# An antibody on the strands of a cold shock protein

The surface this antibody Fv covered was a stretch of beta strands and connecting loops, with exposed aromatic rings lying among lysines and other polar side chains. It belonged to a CspA family cold shock protein from Rhizobiaceae.

Target sequence: MPTGKVKWFSVSKGYGFIKPDDGSPDIFLHLSKVQEAKLPTLEAGTTLQYSIGSRNGKAFAEGLSIVAKPATSDRSGSDFETEFEKEWGLRRR

Starting antibody: VH: QITLKESGPTLVKPTQTLTLTCTFSGFSLSTPGIMDSWIRQPPGKALEWLALIFDGDHEINNPSLKSRLTVTKDTSKNQVVLTMTNMDPVDTATYYCAREVWFDPDVYWGQGTLVTVSS VL: DIQMTQSPSSLSTSVGDRVTITCRASQGKPVQAAWYQQKPGKAPKLLIYESSKLQSGVASRFSGSGSGTDFTFTISSLQPEDVATYFCQQNYYFPWTFGQGTKLEIK

Folding the sequences together gives this model.
Amino acid sequence: MPTGKVKWFSVSKGYGFIKPDDGSPDIFLHLSKVQEAKLPTLEAGTTLQYSIGSRNGKAFAEGLSIVAKPATSDRSGSDFETEFEKEWGLRRR
Amino acid sequence: QITLKESGPTLVKPTQTLTLTCTFSGFSLSTPGIMDSWIRQPPGKALEWLALIFDGDHEINNPSLKSRLTVTKDTSKNQVVLTMTNMDPVDTATYYCAREVWFDPDVYWGQGTLVTVSS
Amino acid sequence: DIQMTQSPSSLSTSVGDRVTITCRASQGKPVQAAWYQQKPGKAPKLLIYESSKLQSGVASRFSGSGSGTDFTFTISSLQPEDVATYFCQQNYYFPWTFGQGTKLEIK
């Protein structure tokens, strides 16, 4: 399943974009799919896993799940043993 | 009724910058997910999608022309502007603007404007 | 970039005949197709979207089919007003790309 980072997302506009990790062009992300996945408002830099759906012949992200949050938002616990934090042994914890 | 009209020069010299304006009427810009595209067609040849802009904020360009293209939107004038630098005779084409909305299958096209690039 | 290869490049046939035009996406990448009609001096008109869905106000003799990388556009019974150039498009992944066109004429 593809992964990418939220480039931006606007609740007031009802959409945003994901920048795919593989360097493919940005993919459209609609508020209805965020709601279907029961996700909170998405911050820029959040890593999502997603499927590619179609609407009117255009690809969009669906079946969303959060894989990682931006480092600043992922600091709720004092124990920093996330995969993100382990990789940060270059930038861990 | 929604209409689109392209305006700008019909003759451009090589190396000059082309500026084309698309003027919209009969469409509310408060509708989310508006996509405004520029497409060109050289005489007798295929259509080529150049770029689009979402609600004036997010531009996506054809990578083959990315360094030459800028699309901007002026909501107060209900206009979308294409700027294309370093024009060459191979860029001679009819240029179209088009509007669509992500969740609506309708696509609205302008009438097109022929731009000739020659000395 | 996904190229759309259209066949044939031109076709001459008779009123009442069935017309078939094909389009194939490059690189084995699954997409969706749209089909446009363009008459001389006019902007393209959308006929089929999302591979097989008929646009509102378009005659039922026009149809589309296919999935993945292979798409077909059909006119079930050619009419005189159908003389035009027909283009497929993929607008699924950026950049959006068009087929080279099929010029349809009546004998």

All structures and binding outcomes here were computed, and none was measured. Each variant made one replacement in the baseline, the best design up to that point. Antibody residues are labelled heavy or light, and numbering runs sequentially along each chain.

## The CDR3 loops around target K58

The light Y92V form of the antibody was predicted to grip the target far less tightly. In CDR-L3, the tyrosine had rested against target I52, S54, K58 and A59, while its backbone hydrogen-bonded to the backbones of target G57 and A59. With valine, the complex could not be modelled reliably. A short, branched side chain probably could not cover the surface that the ring had.

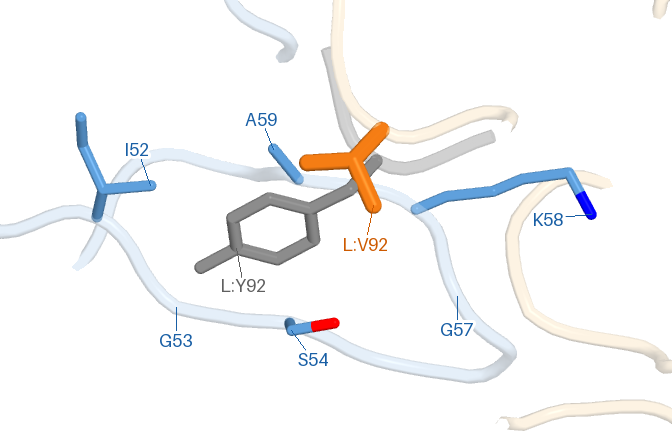
Light Y92V beside target I52, S54, K58 and A59, with the old side chain in gray, the new one in orange and target residues in blue. Only one of the repeated predictions is pictured each time, with dashes for its possible hydrogen bonds; the description keeps to bonds found in a majority of the models.

All told, the heavy W102F variant was expected to bind more strongly, and it became the baseline. The CDR-H3 tryptophan had touched target F28 and K58 and made a backbone hydrogen bond to target N56. Phenylalanine lost that bond but kept both neighbours and added target F60, suggesting that the smaller ring fitted this aromatic patch better. Elsewhere, heavy H58 gained a hydrogen bond to target W8, and light Y49 settled against target N56.

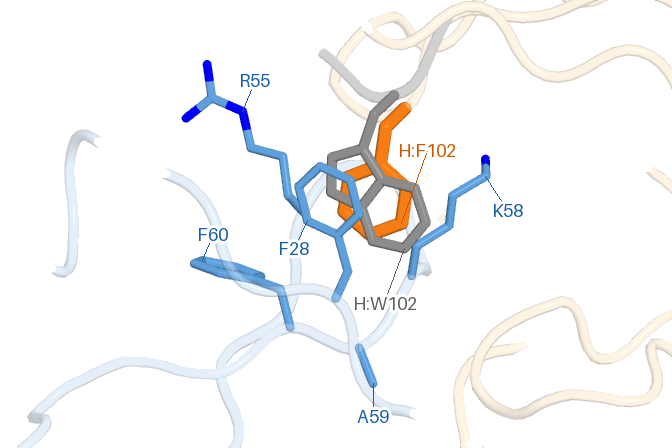
Heavy W102F among target F28, K58 and F60.

## The loops around target N56 and K13

With light E50L, predicted binding went down sharply. This CDR-L2 glutamate had hydrogen-bonded to target S54 and the backbone of target N56, while lying against N56 and G57. The leucine variant had no dependable placement on the target, plausibly because a hydrocarbon side chain cannot accept those bonds.

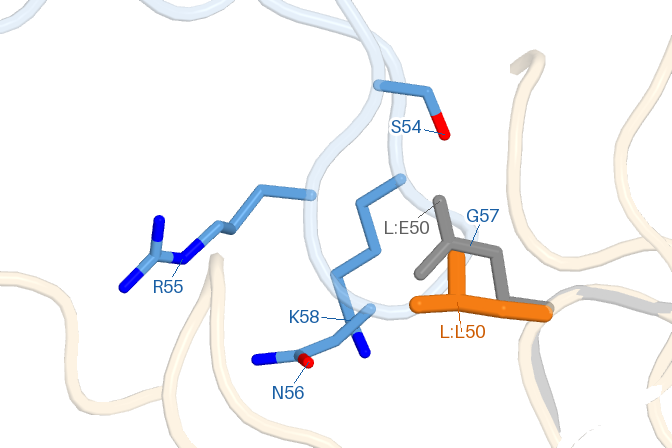
Light E50L, overlaid on the baseline's pose, near target S54, N56 and G57.

The heavy P32G form was modelled as holding the target about as tightly, so proline stayed. It had only grazed target K13 from CDR-H1, and glycine made no consistent contact. The backbone hydrogen bond between light Y92 and target G57 also disappeared, at no evident cost.

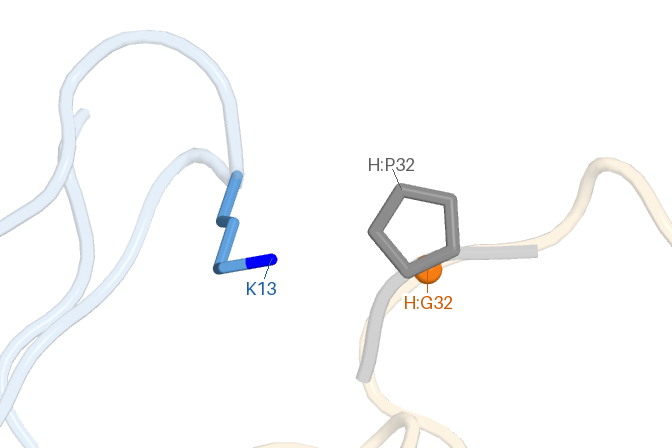
Heavy P32G and target K13.

Overall, the heavy E100Q variant was predicted to bind more weakly. The CDR-H3 glutamate had pressed against target K58 and formed a salt bridge with it, whereas glutamine, similar in size but neutral, scarcely met the lysine. The lost charge was the likeliest cause, although target S54 also traded its hydrogen bond with light E50 for one with light Q32.

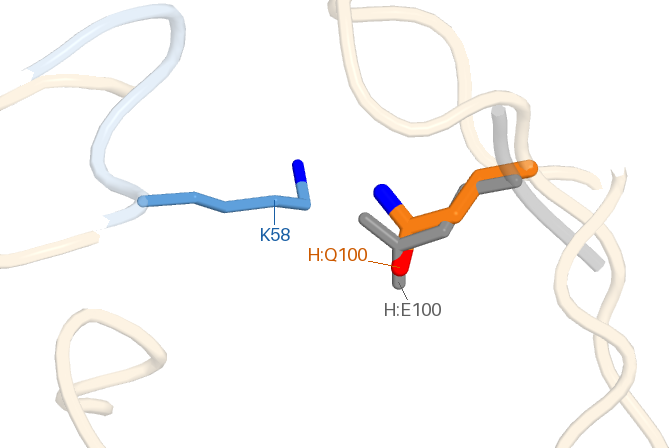
Heavy E100Q next to target K58.

Computed binding fell steeply with light E50N, and no trustworthy complex emerged. Asparagine can form hydrogen bonds, but it is shorter than glutamate and uncharged. Polarity alone was apparently not enough to replace the glutamate's bonds to target S54 and N56.

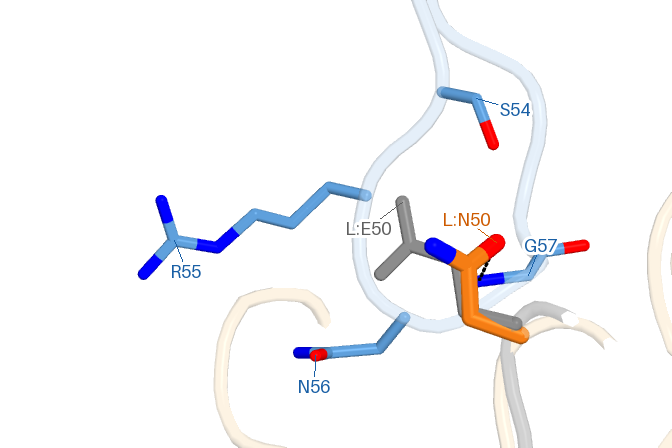
Light E50N alongside target S54, R55, N56 and G57.

## The aromatic face at target W8 and F17

The heavy H58L form had a far looser predicted grip. In CDR-H2, histidine had sat against target K7, W8 and F17 and hydrogen-bonded to target W8 and D26. With leucine the antibody shifted, and this position met target Y15 and L90 instead. Neighbouring heavy residues picked up the target's C-terminal tail, while heavy F54 left target F17, heavy F103 left target F28, and heavy D55 lost its hydrogen bond to target Y15. Histidine's combination of a flat ring and polar nitrogens probably helped hold the original arrangement.

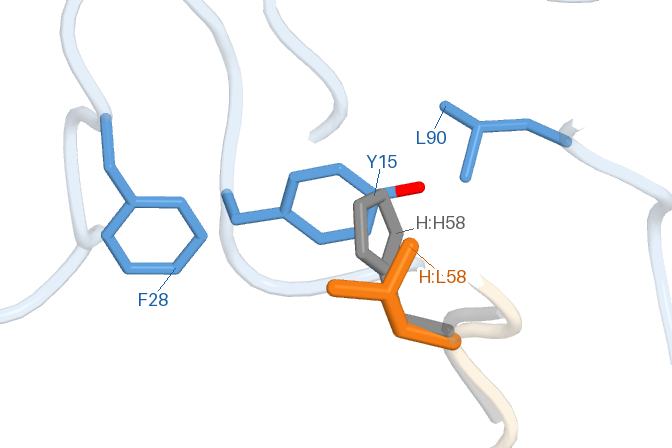
Heavy H58L with target Y15, F28 and L90, the earlier antibody overlaid on the new pose.

## The light chain, from target N56 to P25

On the whole, the light E50K variant was expected to bind far more weakly. Where glutamate had bonded to target S54 and N56, lysine gave no credible bound structure. A positive charge near target R55 and K58 may have been unwelcome, but neutral leucine and asparagine had also fared badly. The simpler inference was that the site needed glutamate's reach, its charged hydrogen-bond acceptors, or both.

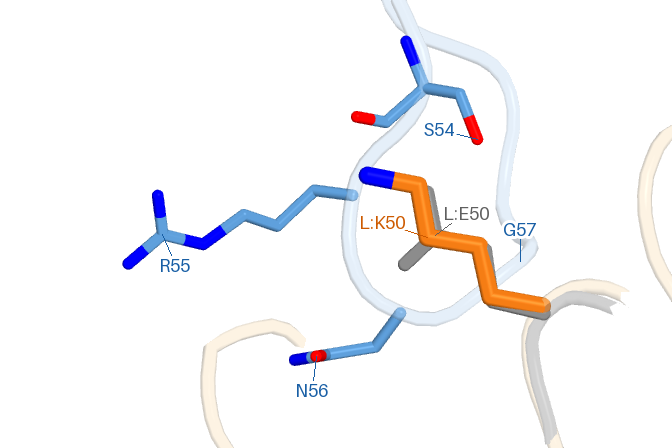
Light E50K, overlaid on the baseline's pose, near target S54, R55 and N56.

With light Y92F, predicted binding went up, and the replacement joined heavy W102F in the baseline. Phenylalanine kept the contacts with target I52, S54, K58 and A59 and added target G53. The backbone bond to target A59 remained, though the one to G57 did not. Read alongside the valine result, this suggested that the ring was the useful part and sat more comfortably without a hydroxyl.

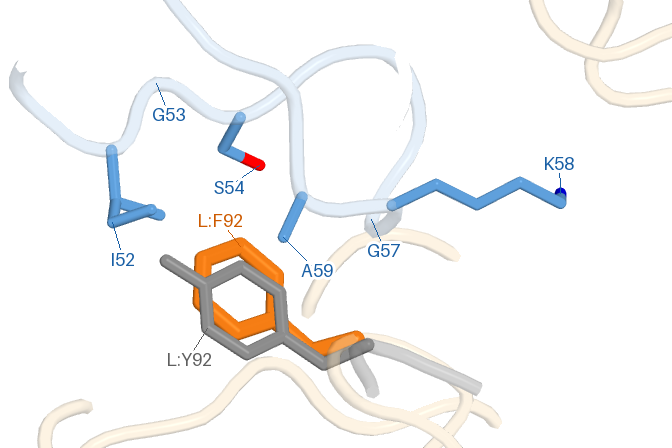
Light Y92F beside target I52, G53, S54, K58 and A59.

The light F94V form was computed to grip less tightly. Both side chains touched target P25 from CDR-L3, and heavy F102 even gained a backbone hydrogen bond to target N56, so the contacts did not explain the decline.

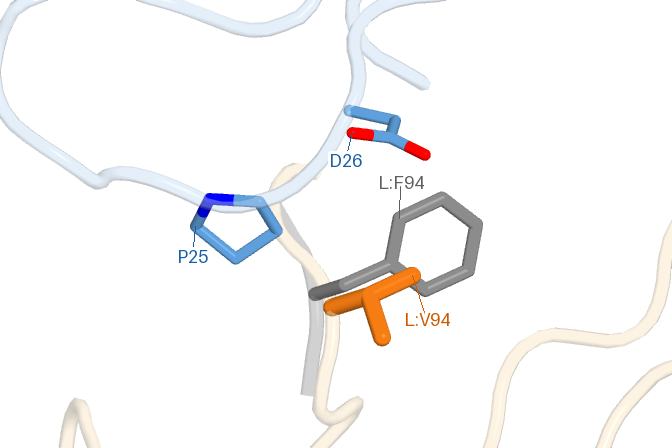
Light F94V near target P25 and D26.

## The loops at target K13 and P25

All told, the heavy G56S variant bound more strongly in the predictions and became the next baseline. Glycine had made no lasting contact from CDR-H2. Serine nestled against target W8, K13 and Y15, with both backbone and side-chain hydrogen bonding to Y15. Target K13 also switched its salt bridge from heavy D57 to heavy D55. A small polar side chain seemed to fill space that had gone unused.

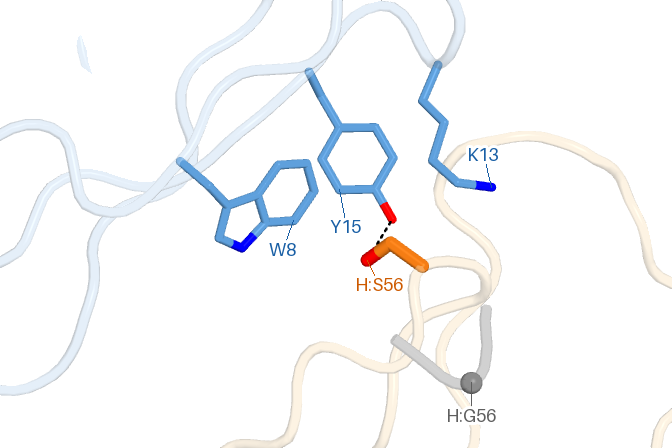
Heavy G56S among target W8, K13 and Y15, the earlier antibody overlaid on the new pose.

Modelled binding dropped a long way with heavy D55I. Aspartate had paired with the charge of target K13 while touching and hydrogen-bonding to target Y15. Isoleucine merely brushed Y15, and the missing polar interactions probably accounted for much of the loss. Farther away, light E50 lost its bond to target S54, and backbone bonding to target N56 passed from heavy F103 to heavy F102 and D104.

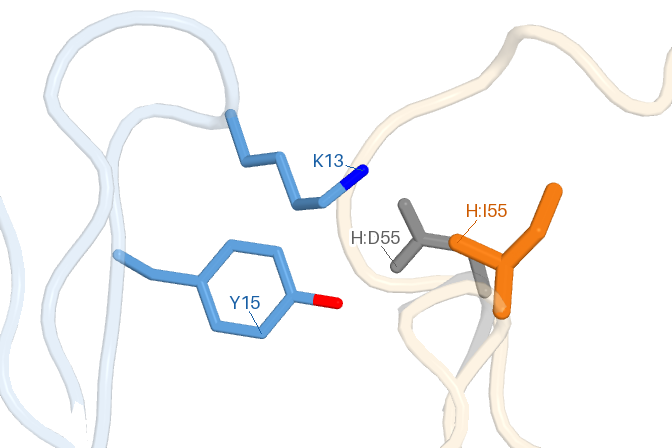
Heavy D55I beside target K13 and Y15.

Made again on the baseline that now carried heavy S56, the light F94V form once more had a weaker predicted grip. Valine still reached target P25. This time light Y93 lost contact with target I27, while light F92 gained a backbone bond to target G57. Because these side effects differed between the two attempts, a local cause seemed likelier: aromatic rings often stack well on proline, and valine offers less surface.

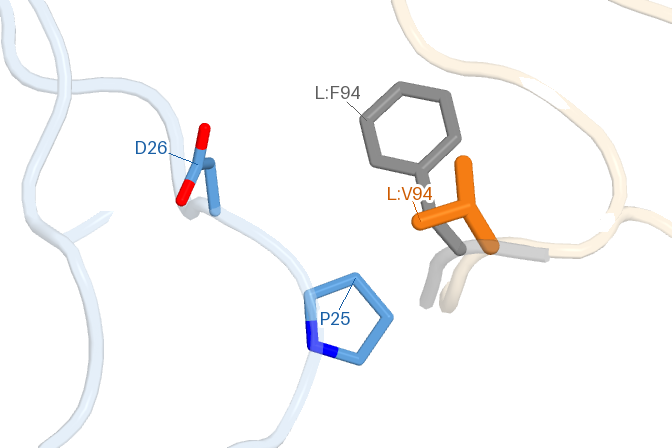
Light F94V with target P25 and D26.

On balance, the heavy P32Y variant was predicted to bind much as the baseline did, and it was not kept. Proline had skimmed target K13 and Y15, while tyrosine leaned more fully on K13. Neither removing the side chain nor enlarging it had mattered much, as might be expected at the rim of an interface.

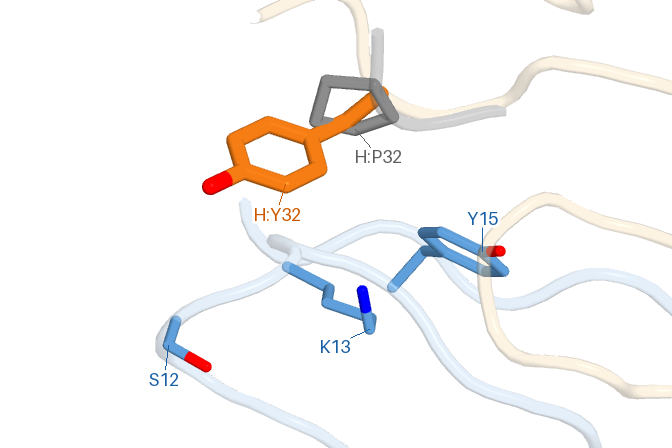
Heavy P32Y near target S12, K13 and Y15.

With heavy S56Q, expected binding went down. Glutamine kept none of serine's contacts with target W8, K13 and Y15, and found no regular partner of its own. The salt bridge with target K13 returned from heavy D55 to heavy D57, and a new contact between heavy F102 and target R55 did not compensate. Glutamine was probably too long for the niche that serine had occupied.

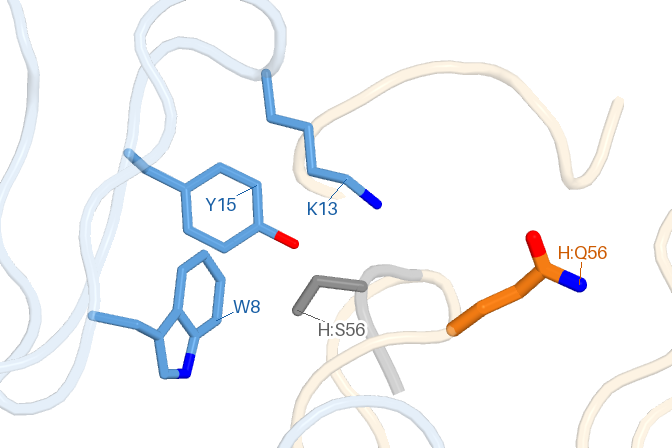
Heavy S56Q with target W8, K13 and Y15.

## What this surface wants from a binder

The best design combined heavy W102F, light Y92F and heavy G56S. Its interface was modelled with confidence, and it was predicted to bind far better than the starting antibody.

Final antibody: VH: QITLKESGPTLVKPTQTLTLTCTFSGFSLSTPGIMDSWIRQPPGKALEWLALIFDSDHEINNPSLKSRLTVTKDTSKNQVVLTMTNMDPVDTATYYCAREVFFDPDVYWGQGTLVTVSS VL: DIQMTQSPSSLSTSVGDRVTITCRASQGKPVQAAWYQQKPGKAPKLLIYESSKLQSGVASRFSGSGSGTDFTFTISSLQPEDVATYFCQQNFYFPWTFGQGTKLEIK

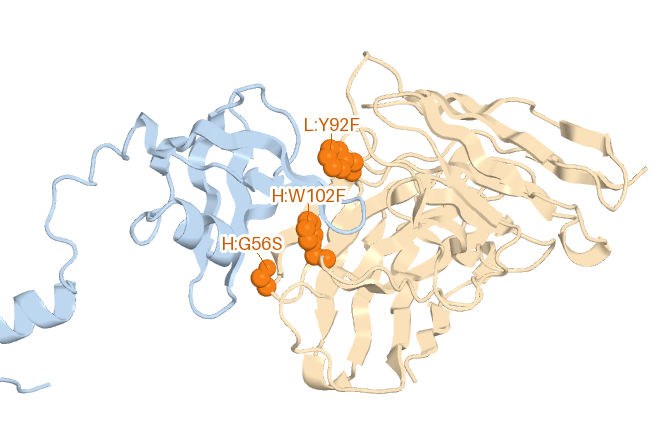
The whole final complex, with the target in pale blue, the antibody in pale orange and the side chains changed from the start as orange spheres.

The predictions favored aromatic rings matched to their sites. Phenylalanine did better than tryptophan at heavy 102, against target F28, K58 and F60, and better than tyrosine at light 92, between target I52 and A59. A ring was also preferred at light 94, over target P25. Heavy F54 and F103 covered more of the aromatic face, though neither was varied.

Around those rings, the predictions favored specific polar partners: glutamate at light 50 for target S54 and N56, glutamate at heavy 100 for target K58, and aspartate at heavy 55 for target K13 and Y15. Histidine suited heavy 58, between target W8 and D26, and a small hydrogen-bonding serine suited heavy 56, beside target Y15. Heavy 32 tolerated both replacements tried.

By the same predictions, the changes to avoid were removing those acidic side chains, shrinking the light-chain rings to valine, exchanging the histidine for leucine and lengthening the serine to glutamine.